Changing an antibody Fv against bacterial 5-hydroxyisourate hydrolase

The target, 5-hydroxyisourate hydrolase: MKKFFAFVLVLFFSAAISAQKKELYQLSSHILDITTGKPAPDVVIRLEQLSENNTWSLVSRKTTDANGRVGDFLPYGEIRHQGTYKLVFETAPYFKRQQRDSFYPWIEVVFAISDNQHYHVPITVSPFGYATYKGN

The starting Fv: VH: QVQLVQSGAEVKKPGASVKVSCKASGYTFTSDAYHWVRQAPGQGLEWMGRIFVDEDSTKYAPRLQDRVTMTRDTSTSTVYMELSSLRSEDTAVYYCARVNNIRVLGYWGQGTTVTVSS VL: DVVMTQSPLSLPVTLGQPASISCKSSQSLDNSDGFIYLHWFQQRPGQSPRRLIYKASNRASGVPDRFSGSGSGTDFTLKISRVEAEDVGVYYCMQLLKIPGTFGQGTRLEIK

Predicted structure:
């Protein structure tokens, strides 16, 4: 009974934190390692924005948490973040820590933010393949 | 290309109101913010306020907030700035300017001269 | 309000020589999204303002590479490496990170 209630409370607390982040931050990402079926923690993700002169400028650099997530890109505020962006997933060190060779030195995903809605841009990854999609 | 075309010059008496229009062309109207900036003769630039056209959300400079109203008409791709209770110190050129994240105030209208004289 | 202070206010320059304009803000313009929200504008006589530099150091499209911006926090600089006749006008720094948006007083650049 106590262990069941504690488990349920942790699930509610985690869901509330995720919902609050969507109210505070416009962009999130997630890495799922499809060969293990588990998230990929401790992976560096760089966010870059395309300038008017077609060069990439670093916006921020964050590391995935224990759940393979970054939830705090692009804080909401007076400034809106419409533009062309890319996420650079530095996956090679992650695979090297697991003694697995990977085809990818890193993975880039280019996308556009065109409104003030929340965007979720995740990947699923293996050493020799990846997929991305516009999520929630 | 993006163009912002403003309404013509106006002469007003103190106490009157003026409504300046700014018509956008060239791409999607509803996703951008529009700002109004004025410049008195021989003076610098003064920010007046902005409207987010997708949310119909406004914020104004505190010293003008009781007299300024900004609106939009999405069917005509036009934003409006109305300034009431005009005073001689409101004599200025009024500019609209468009904002997106890449082009912060990157597009400006040609300006509208408003003269307030007794 | 964020106060924007430019220096000098008047800048006579010999053609082909460099020019430098300082802008100081009363508050940091660094933002938690990783950008720096200081912008530079040029206003030629009788014209609308034109954006030169956005987010401290990024040249706007169509702006010659002789224009550059630098700085962070509260201290910012606009540089023109070689002044040309077409550069005559008034230069403004501006912030829109905090309401109300505010401009510097302007720096009048003239050819001597």
């Amino acid at each position: 009974m106590k262990k069941f209630f504690a488990f349920v409370l942790v699930l509610f607390f985690s869901a509330a934190i995720s919902a609050q982040k969507k109210e505070l931050y416009q962009l999130s990402s997630h890495i799922l390692d499809i060969t293990t079926g588990k998230p990929a923690p401790d992976v560096v993700i760089r966010l870059e924005q395309l300038s008017e002169n077609n060069t990439w400028s670093l916006v921020s650099r964050k590391t995935t948490d224990a759940n393979g997530r970054v939830g705090d890109f692009l804080p909401y505020g007076e400034i809106r973040h419409q533009g062309t962006y890319k996420l650079v997933f530095e996956t090679a060190p992650y695979f090297k820590r697991q003694q697995r060779d990977s085809f990818y030195p890193w993975i880039e995903v280019v996308f556009a933010i065109s409104d003030n809605q929340h965007y979720h841009v995740p990947i699923t990854v293996s050493p020799f393949g990846y997929a991305t999609y516009k999520g929630n | 290309q993006v163009q912002l075309v403003q309404s013509g010059a106006e002469v007003k008496k103190p106490g009157a109101s003026v409504k300046v229009s700014c018509k956008a062309s060239g791409y999607t109207f509803t996703s951008d913010a529009y700002h109004w900036v004025r410049q008195a003769p021989g003076q610098g630039l003064e920010w007046m306020g902005r409207i987010f056209v997708d949310e119909d959300s406004t914020k104004y400079a505190p010293r003008l907030q009781d007299r300024v109203t900004m609106t939009r008409d999405t069917s005509t791709s036009t934003v409006y700035m109305e300034l009431s209770s005009l005073r001689s110190e409101d004599t200025a050129v009024y500019y609209c300017a468009r904002v997106n994240n890449i082009r912060v105030l990157g597009y400006w209208g040609q300006g509208t001269t408003v003269t307030v004289s007794s | 309000d964020v106060v924007m202070t430019q220096s000098p206010l008047s800048l006579p320059v010999t053609l082909g020589q460099p020019a430098s304009i300082s802008c100081k803000s009363s508050q940091s313009l660094d933002n938690s999204d990783g950008f720096i929200y200081l912008h530079w504008f040029q206003q030629r006589p009788g014209q609308s303002p034109r954006r030169l530099i956005y987010k401290a150091s990024n040249r706007a499209s169509g702006v010659p590479d002789r224009f550059s911006g630098s700085g962070s926090g509260t201290d910012f600089t606009l540089k023109i490496s070689r002044v040309e006749a077409e550069d005559v006008g008034v230069y403004y720094c501006m912030q829109l990170l905090k309401i109300p948006g505010t401009f510097g007083q302007g720096t009048r650049l003239e050819i001597k």

Every structure and binding outcome here is computed rather than measured.

1. The starting Fv is our reference, with its heavy (H:) and light (L:) chains each numbered sequentially; target residues carry no prefix. In CDR-H2, H:Glu55 forms a salt bridge with Arg80. What does H:Glu55Asp do to binding strength? Result: Predicted strength is essentially unaffected, and the reference stays. Aspartate keeps the bridge, so charge seems to matter more here than reach.

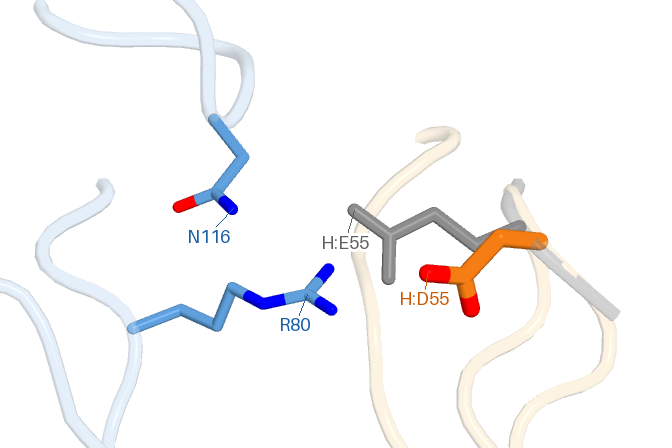
H:Glu55Asp beside Arg80 and Asn116, with the old side chain gray, the new one orange and target residues blue. Each close-up shows one of several predicted models, with close polar atoms joined by dashes; the description keeps to bonds found in a majority of the models.

2. H:Phe52 in CDR-H2 rests against Arg80, and L:Asp33 in CDR-L1 against Leu74, Pro75 and His81. With H:Phe52Ile + L:Asp33Glu, would the complex be more or less stable? Result: Far less stable, by prediction. No reliable pose emerges, so contacts cannot explain the loss, and neither change can be singled out.

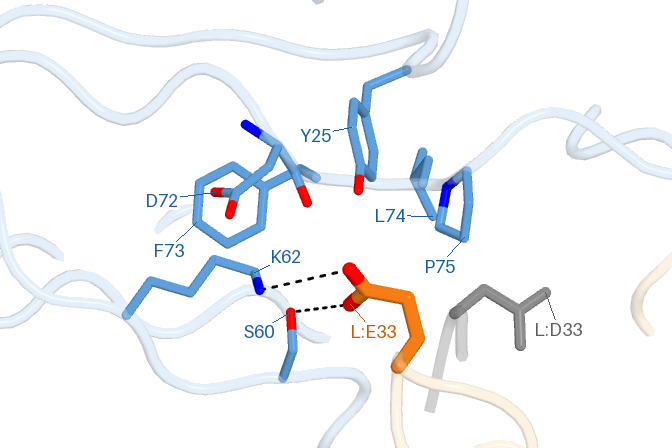
L:Asp33Glu with nearby target residues, including Lys62, Leu74 and Pro75.

3. H:Arg103 in CDR-H3 has no consistent target contact, while L:Leu96 in CDR-L3 grazes Glu78 and Ile79. Is the H:Arg103Gly + L:Leu96Val variant a weaker or stronger partner? Result: Stronger, the prediction says, and it becomes the reference. Glycine just reaches Arg80, and valine brushes Glu78. Removing a bulky positive side chain near Arg80 may help, although this step does not separate the changes.

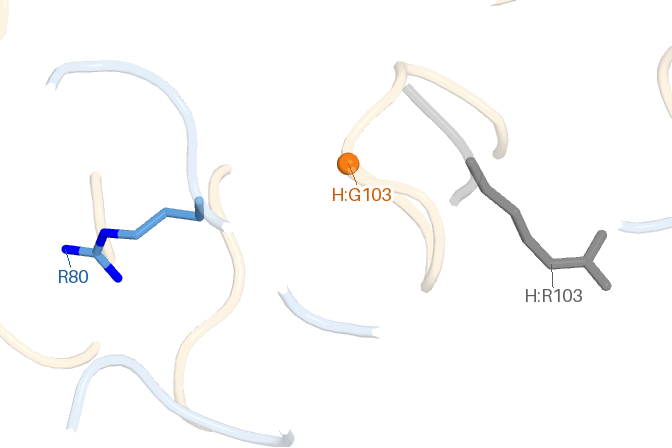
H:Arg103Gly near the target's Arg80, with the old binder laid onto the new pose.

4. H:Phe52 now lies against Glu78 and Arg80. The framework residue L:Tyr54 leans on Glu52 and hydrogen-bonds to its backbone. Does H:Phe52Trp + L:Tyr54Glu bind more strongly or weakly than the reference? Result: More weakly, as modelled. Tryptophan still meets Arg80, but the new glutamate sits close to Glu52, where like charges probably repel. In CDR-H3, H:Asn101 also loses its backbone hydrogen bond with Gly83, and H:Ile102 its contact with Glu52.

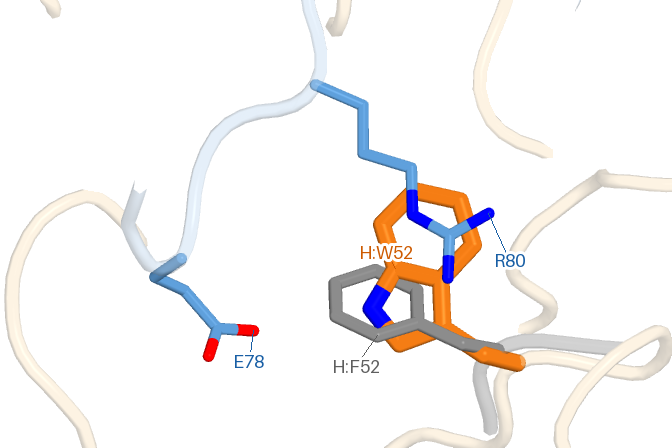
H:Phe52Trp beside the target's Glu78 and Arg80.

5. L:Tyr37 in CDR-L1 sits against Ile79, and L:Tyr54 holds the Glu52 backbone. Would L:Tyr37Phe + L:Tyr54Phe set this binder back? Result: Yes, predicted binding worsens. L:Phe37 keeps the Ile79 contact, but L:Phe54 loses Glu52 and only skims Ser51, making its missing hydroxyl the likelier cause. L:Asp33 trades a hydrogen bond to His81 for a salt bridge with Lys62, while the contacts of H:Asn101 with Gly83 and L:Phe35 with Gln49 disappear.

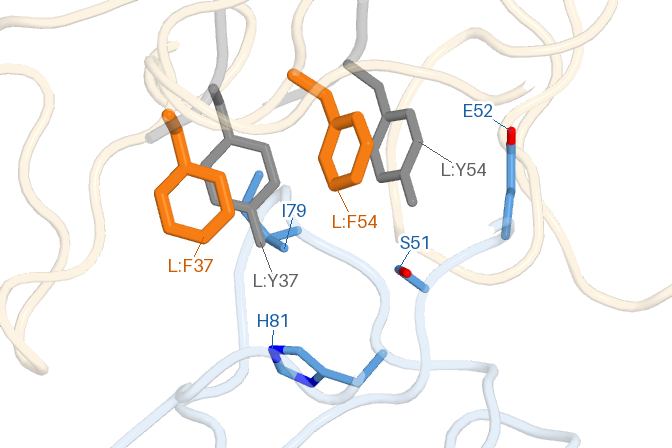
L:Tyr37Phe + L:Tyr54Phe with the target's Ser51, Glu52, Ile79 and His81.

6. Suppose L:Tyr54Asn alone replaces the ring that lies against Glu52. Is binding predicted to drop? Result: Yes, it is predicted to drop. Asparagine hardly reaches Glu52, and the bond between H:Asn101 and Gly83 goes again. The position seems to need tyrosine's ring and hydroxyl together, supplying both reach and a hydrogen bond.

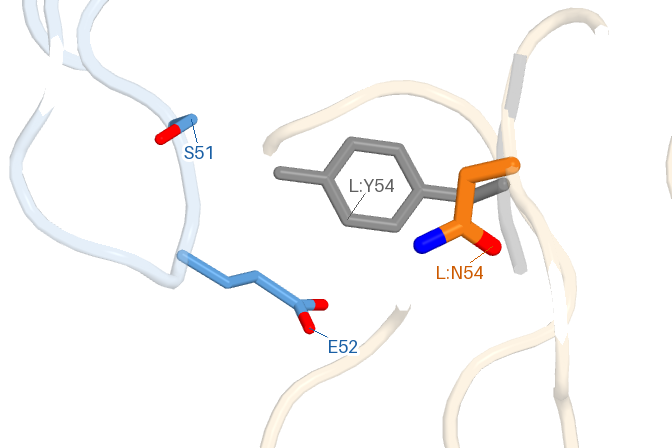
L:Tyr54Asn beside the target's Ser51 and Glu52.

7. H:Asp54 in CDR-H2 makes a salt bridge with Arg80. How does H:Asp54Leu affect binding strength? Result: Computed strength decreases. Leucine finds no lasting contact, so the likely cost is a charge pair lost with nothing to replace it.

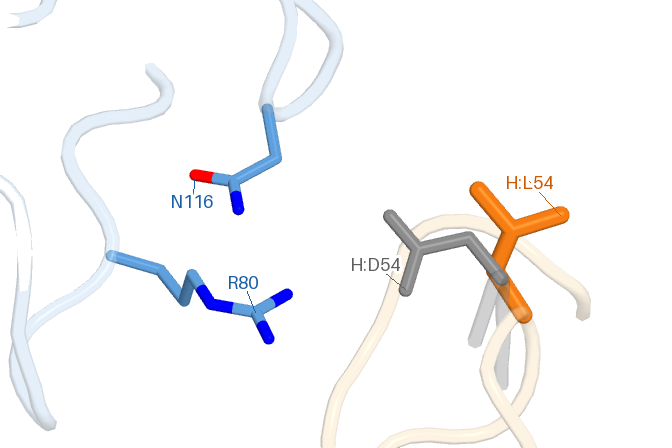
H:Asp54Leu near the target's Arg80 and Asn116.

8. H:Ser31 in CDR-H1 hydrogen-bonds through its backbone to Gln82 and also bonds to the Ser114 backbone; L:Val96 brushes Glu78. Would H:Ser31Arg + L:Val96Leu make the complex more or less stable? Result: About equally stable in the prediction, so the reference stays. Arginine keeps those bonds and adds hydrogen bonding and close contact with Ser114. Leucine grazes Glu78 and Ile79, but L:Leu97 loses its snug fit with Ile79. Gains and losses may cancel.

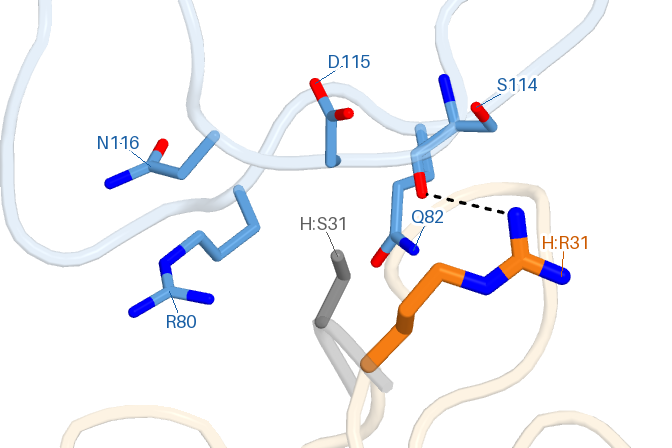
H:Ser31Arg with nearby target residues, including Gln82, Ser114 and Asp115.

9. The H:Phe52 ring touches Glu78 and Arg80. Is the H:Phe52Tyr variant a weaker or stronger partner? Result: Stronger, as computed, and it is the new reference. The ring stays against Arg80, and tyrosine adds a hydrogen bond to the Glu78 backbone. That bond, made possible by the hydroxyl, plausibly explains the gain, even though L:Leu97 loosens from Ile79.

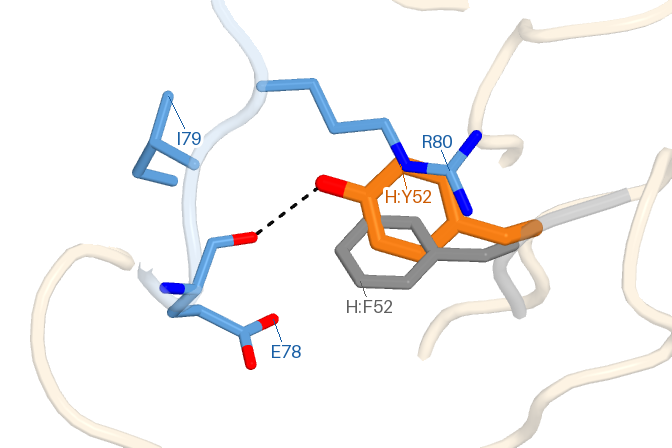
H:Phe52Tyr with the target's Glu78, Ile79 and Arg80.

10. L:Gly101 in CDR-L3 has no regular contact with the target. Is L:Gly101His a stronger or weaker binder than the reference? Result: Neither; it is predicted to be about on par and is not kept. Histidine settles against Glu78, L:Phe35 against His81 and L:Val96 against Ile79. These added contacts do not explain the level outcome.

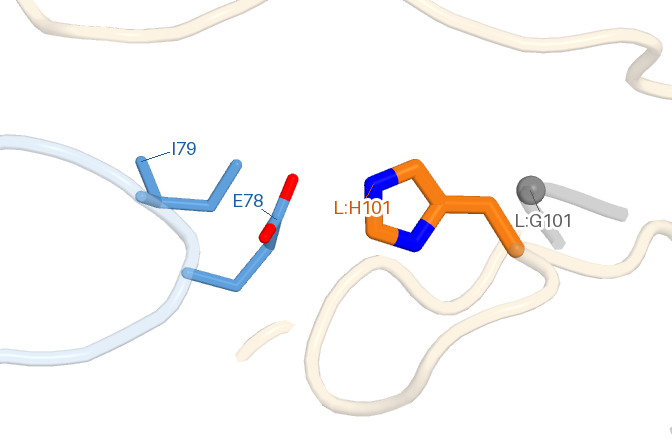
L:Gly101His beside the target's Glu78 and Ile79.

11. H:Arg50 in CDR-H2 forms a salt bridge with Glu78, and L:Tyr37 rests on Ile79. Would H:Arg50Lys + L:Tyr37Met be a move backward? Result: Yes, predicted binding worsens greatly. Yet lysine keeps the bridge and bonds to the Glu78 backbone, and methionine still meets Ile79. Elsewhere, L:Asp33 no longer presses against His81, and L:Asn58 gains a hydrogen bond to Ser57. The contacts do not account for so large a loss.

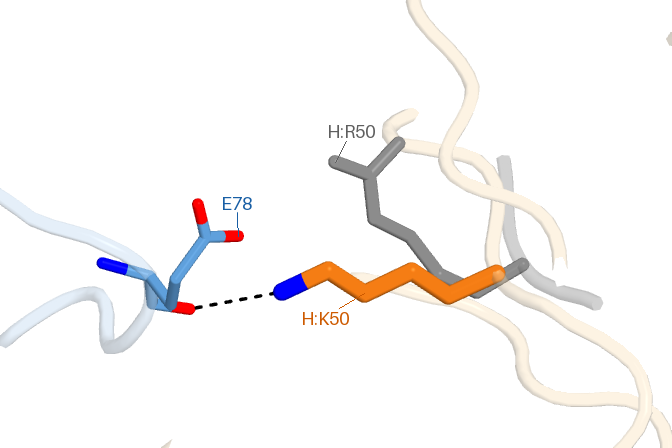
H:Arg50Lys beside the target's Glu78.

12. In CDR-H3, H:Val99 makes no persistent target contact, while H:Ile102 lies against Glu52. Assume H:Val99Thr + H:Ile102Thr goes in. Is binding predicted to drop? Result: No, it is predicted to rise, and this becomes the reference. H:Thr102 stays against Glu52 and adds a hydrogen bond, while H:Thr99 remains without a steady partner. A hydroxyl probably suits that carboxylate better than a hydrocarbon does, though neither change is tested alone.

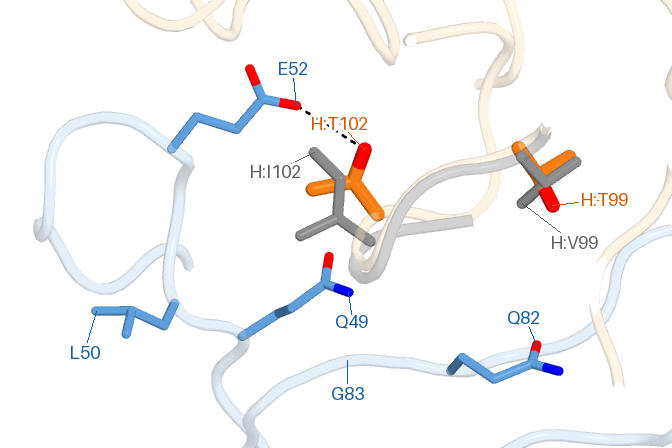
H:Val99Thr + H:Ile102Thr with nearby target residues, including Glu52, Gln82 and Gly83.

13. L:Asn58 in CDR-L2 lightly touches Ser51 and Ser57. What is the impact of L:Asn58Thr on binding strength? Result: Modelled strength is about the same, and the reference stays. Threonine skims only Ser51. H:Thr102 loses its hold on Glu52 without evident cost, which cautions against crediting that contact alone for the previous gain.

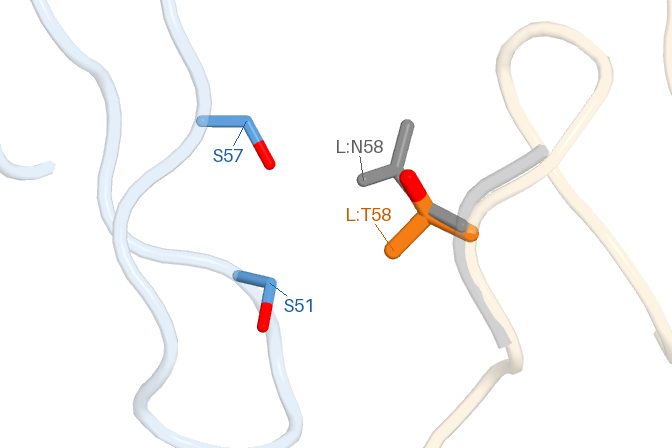
L:Asn58Thr near the target's Ser51 and Ser57.

14. In CDR-L1, L:Gly34 just reaches Val59 and L:Tyr37 leans on Ile79. With L:Gly34Ala + L:Tyr37Arg, is the complex more or less stable? Result: Much less stable, by prediction. Alanine nestles against Val59 with a backbone hydrogen bond, but arginine leaves Ile79 and only grazes His81. H:Arg50 loses its bridge to Glu78, and L:Asp33 comes away from Leu74 and Pro75. New contacts of H:Tyr52 with the Arg80 backbone and L:Val96 with Ile79 do not compensate. A charge beside hydrophobic Ile79 may unsettle this region.

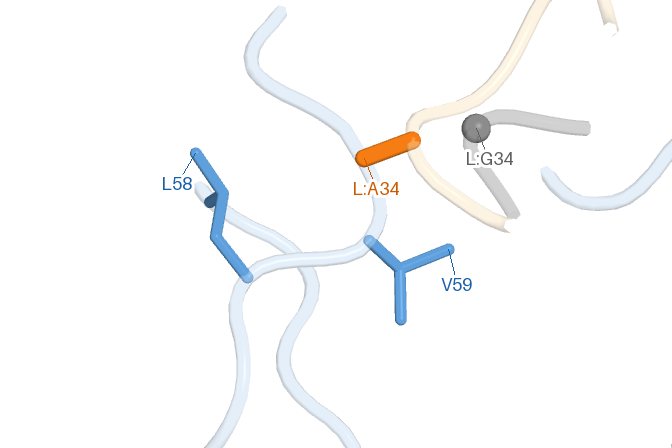
L:Gly34Ala beside the target's Leu58 and Val59.

15. H:Tyr52 engages Arg80 and the Glu78 backbone; L:Asp33 fits against Leu74, Pro75 and His81, hydrogen-bonding to the histidine. Is H:Tyr52Val + L:Asp33Leu a weaker or stronger partner? Result: Far weaker, the prediction says. The pose is too uncertain to read contacts from. As in step 2, the ring and the aspartate go together, suggesting that at least one is important.

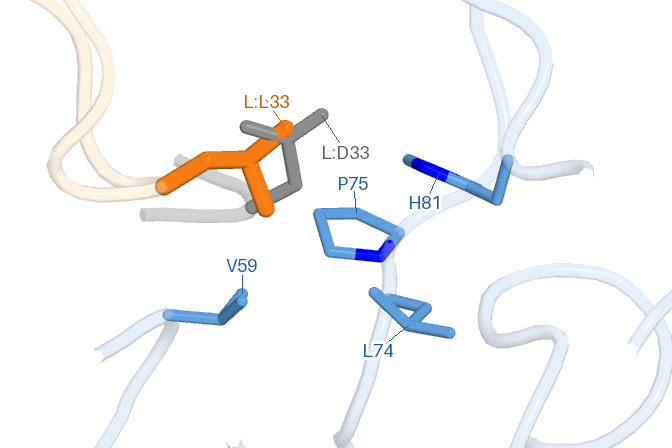
L:Asp33Leu with the target's Val59, Leu74, Pro75 and His81.

16. H:Tyr52 bonds to the Glu78 backbone, while H:Val104 in CDR-H3 has no settled contact. Does H:Tyr52Phe + H:Val104Leu bind more strongly or weakly than the reference? Result: More weakly, as computed. Phenylalanine keeps Arg80 but loses the hydrogen bond, leucine brushes Ile79, and L:Arg59 loses its backbone bond to Asn53. This agrees with step 9 on the hydroxyl's value, though the leucine may contribute.

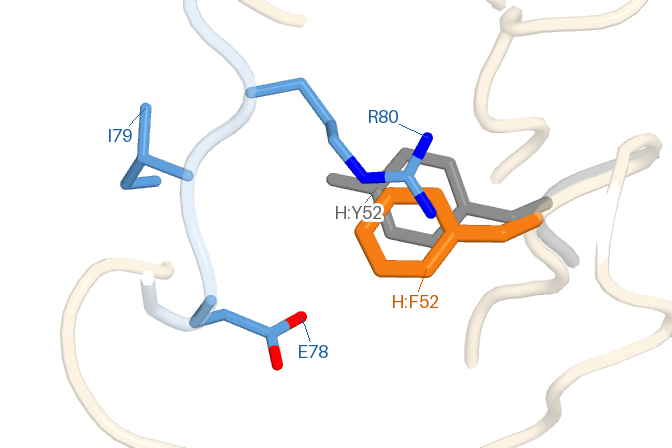
H:Tyr52Phe with the target's Glu78, Ile79 and Arg80.

17. H:Arg50 pairs with Glu78, and L:Leu97 in CDR-L3 lightly touches Glu78 and Ile79. Would H:Arg50Gly + L:Leu97Trp set the binder back? Result: Yes, predicted binding is far worse. Glycine loses hold of the target, although tryptophan lies against Ile79 and H:Tyr52 gains a bond to the Arg80 backbone. The missing salt bridge is a plausible cause, but step 11 fares badly with that bridge intact, so arginine's shape or the accompanying changes may also matter.

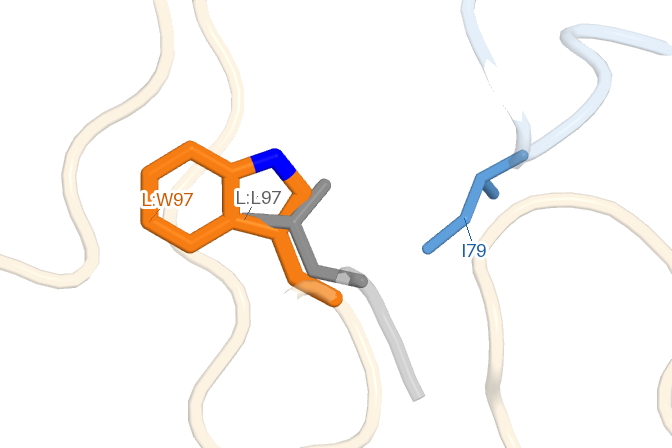
L:Leu97Trp beside the target's Ile79.

The best design comes from step 12. It carries H:Phe52Tyr + H:Val99Thr + H:Ile102Thr + H:Arg103Gly + L:Leu96Val, has a confidently modelled interface and is predicted to bind far better than the start.

Its sequence: VH: QVQLVQSGAEVKKPGASVKVSCKASGYTFTSDAYHWVRQAPGQGLEWMGRIYVDEDSTKYAPRLQDRVTMTRDTSTSTVYMELSSLRSEDTAVYYCARTNNTGVLGYWGQGTTVTVSS VL: DVVMTQSPLSLPVTLGQPASISCKSSQSLDNSDGFIYLHWFQQRPGQSPRRLIYKASNRASGVPDRFSGSGSGTDFTLKISRVEAEDVGVYYCMQVLKIPGTFGQGTRLEIK

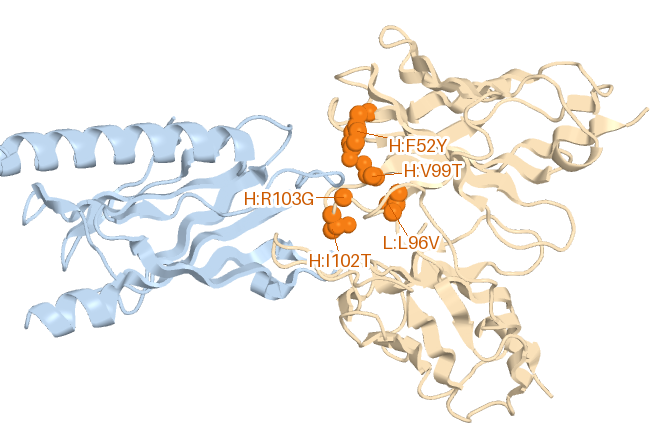
The final complex, with the target pale blue, the binder pale orange and side chains that differ from the start as orange spheres.

What, then, does this target want? Along its loop from Glu78 to His81, the predictions favor complementary charges and aromatic rings. H:Arg50 and H:Lys59 pair with Glu78, while Arg80 meets H:Asp54 and either glutamate or aspartate at H:55. Tyrosine at H:52 offers a ring to Arg80 and a hydroxyl to the Glu78 backbone. L:Tyr37 against Ile79 and L:Asp33 against His81 look worth keeping, though they, like H:Arg50, are changed only in pairs.

Around the target's Glu52, the predictions favor L:Tyr54, alongside the salt bridge from L:Arg51. They also favor a CDR-H3 with threonines at H:99 and H:102 and glycine at H:103, whose individual shares remain unresolved. They argue against an acid beside Glu52, a hydrophobic replacement for H:Asp54, and removing the ring or hydroxyl at H:52 or L:54. Extra contacts alone, as at H:31 or L:101, bring no clear predicted gain.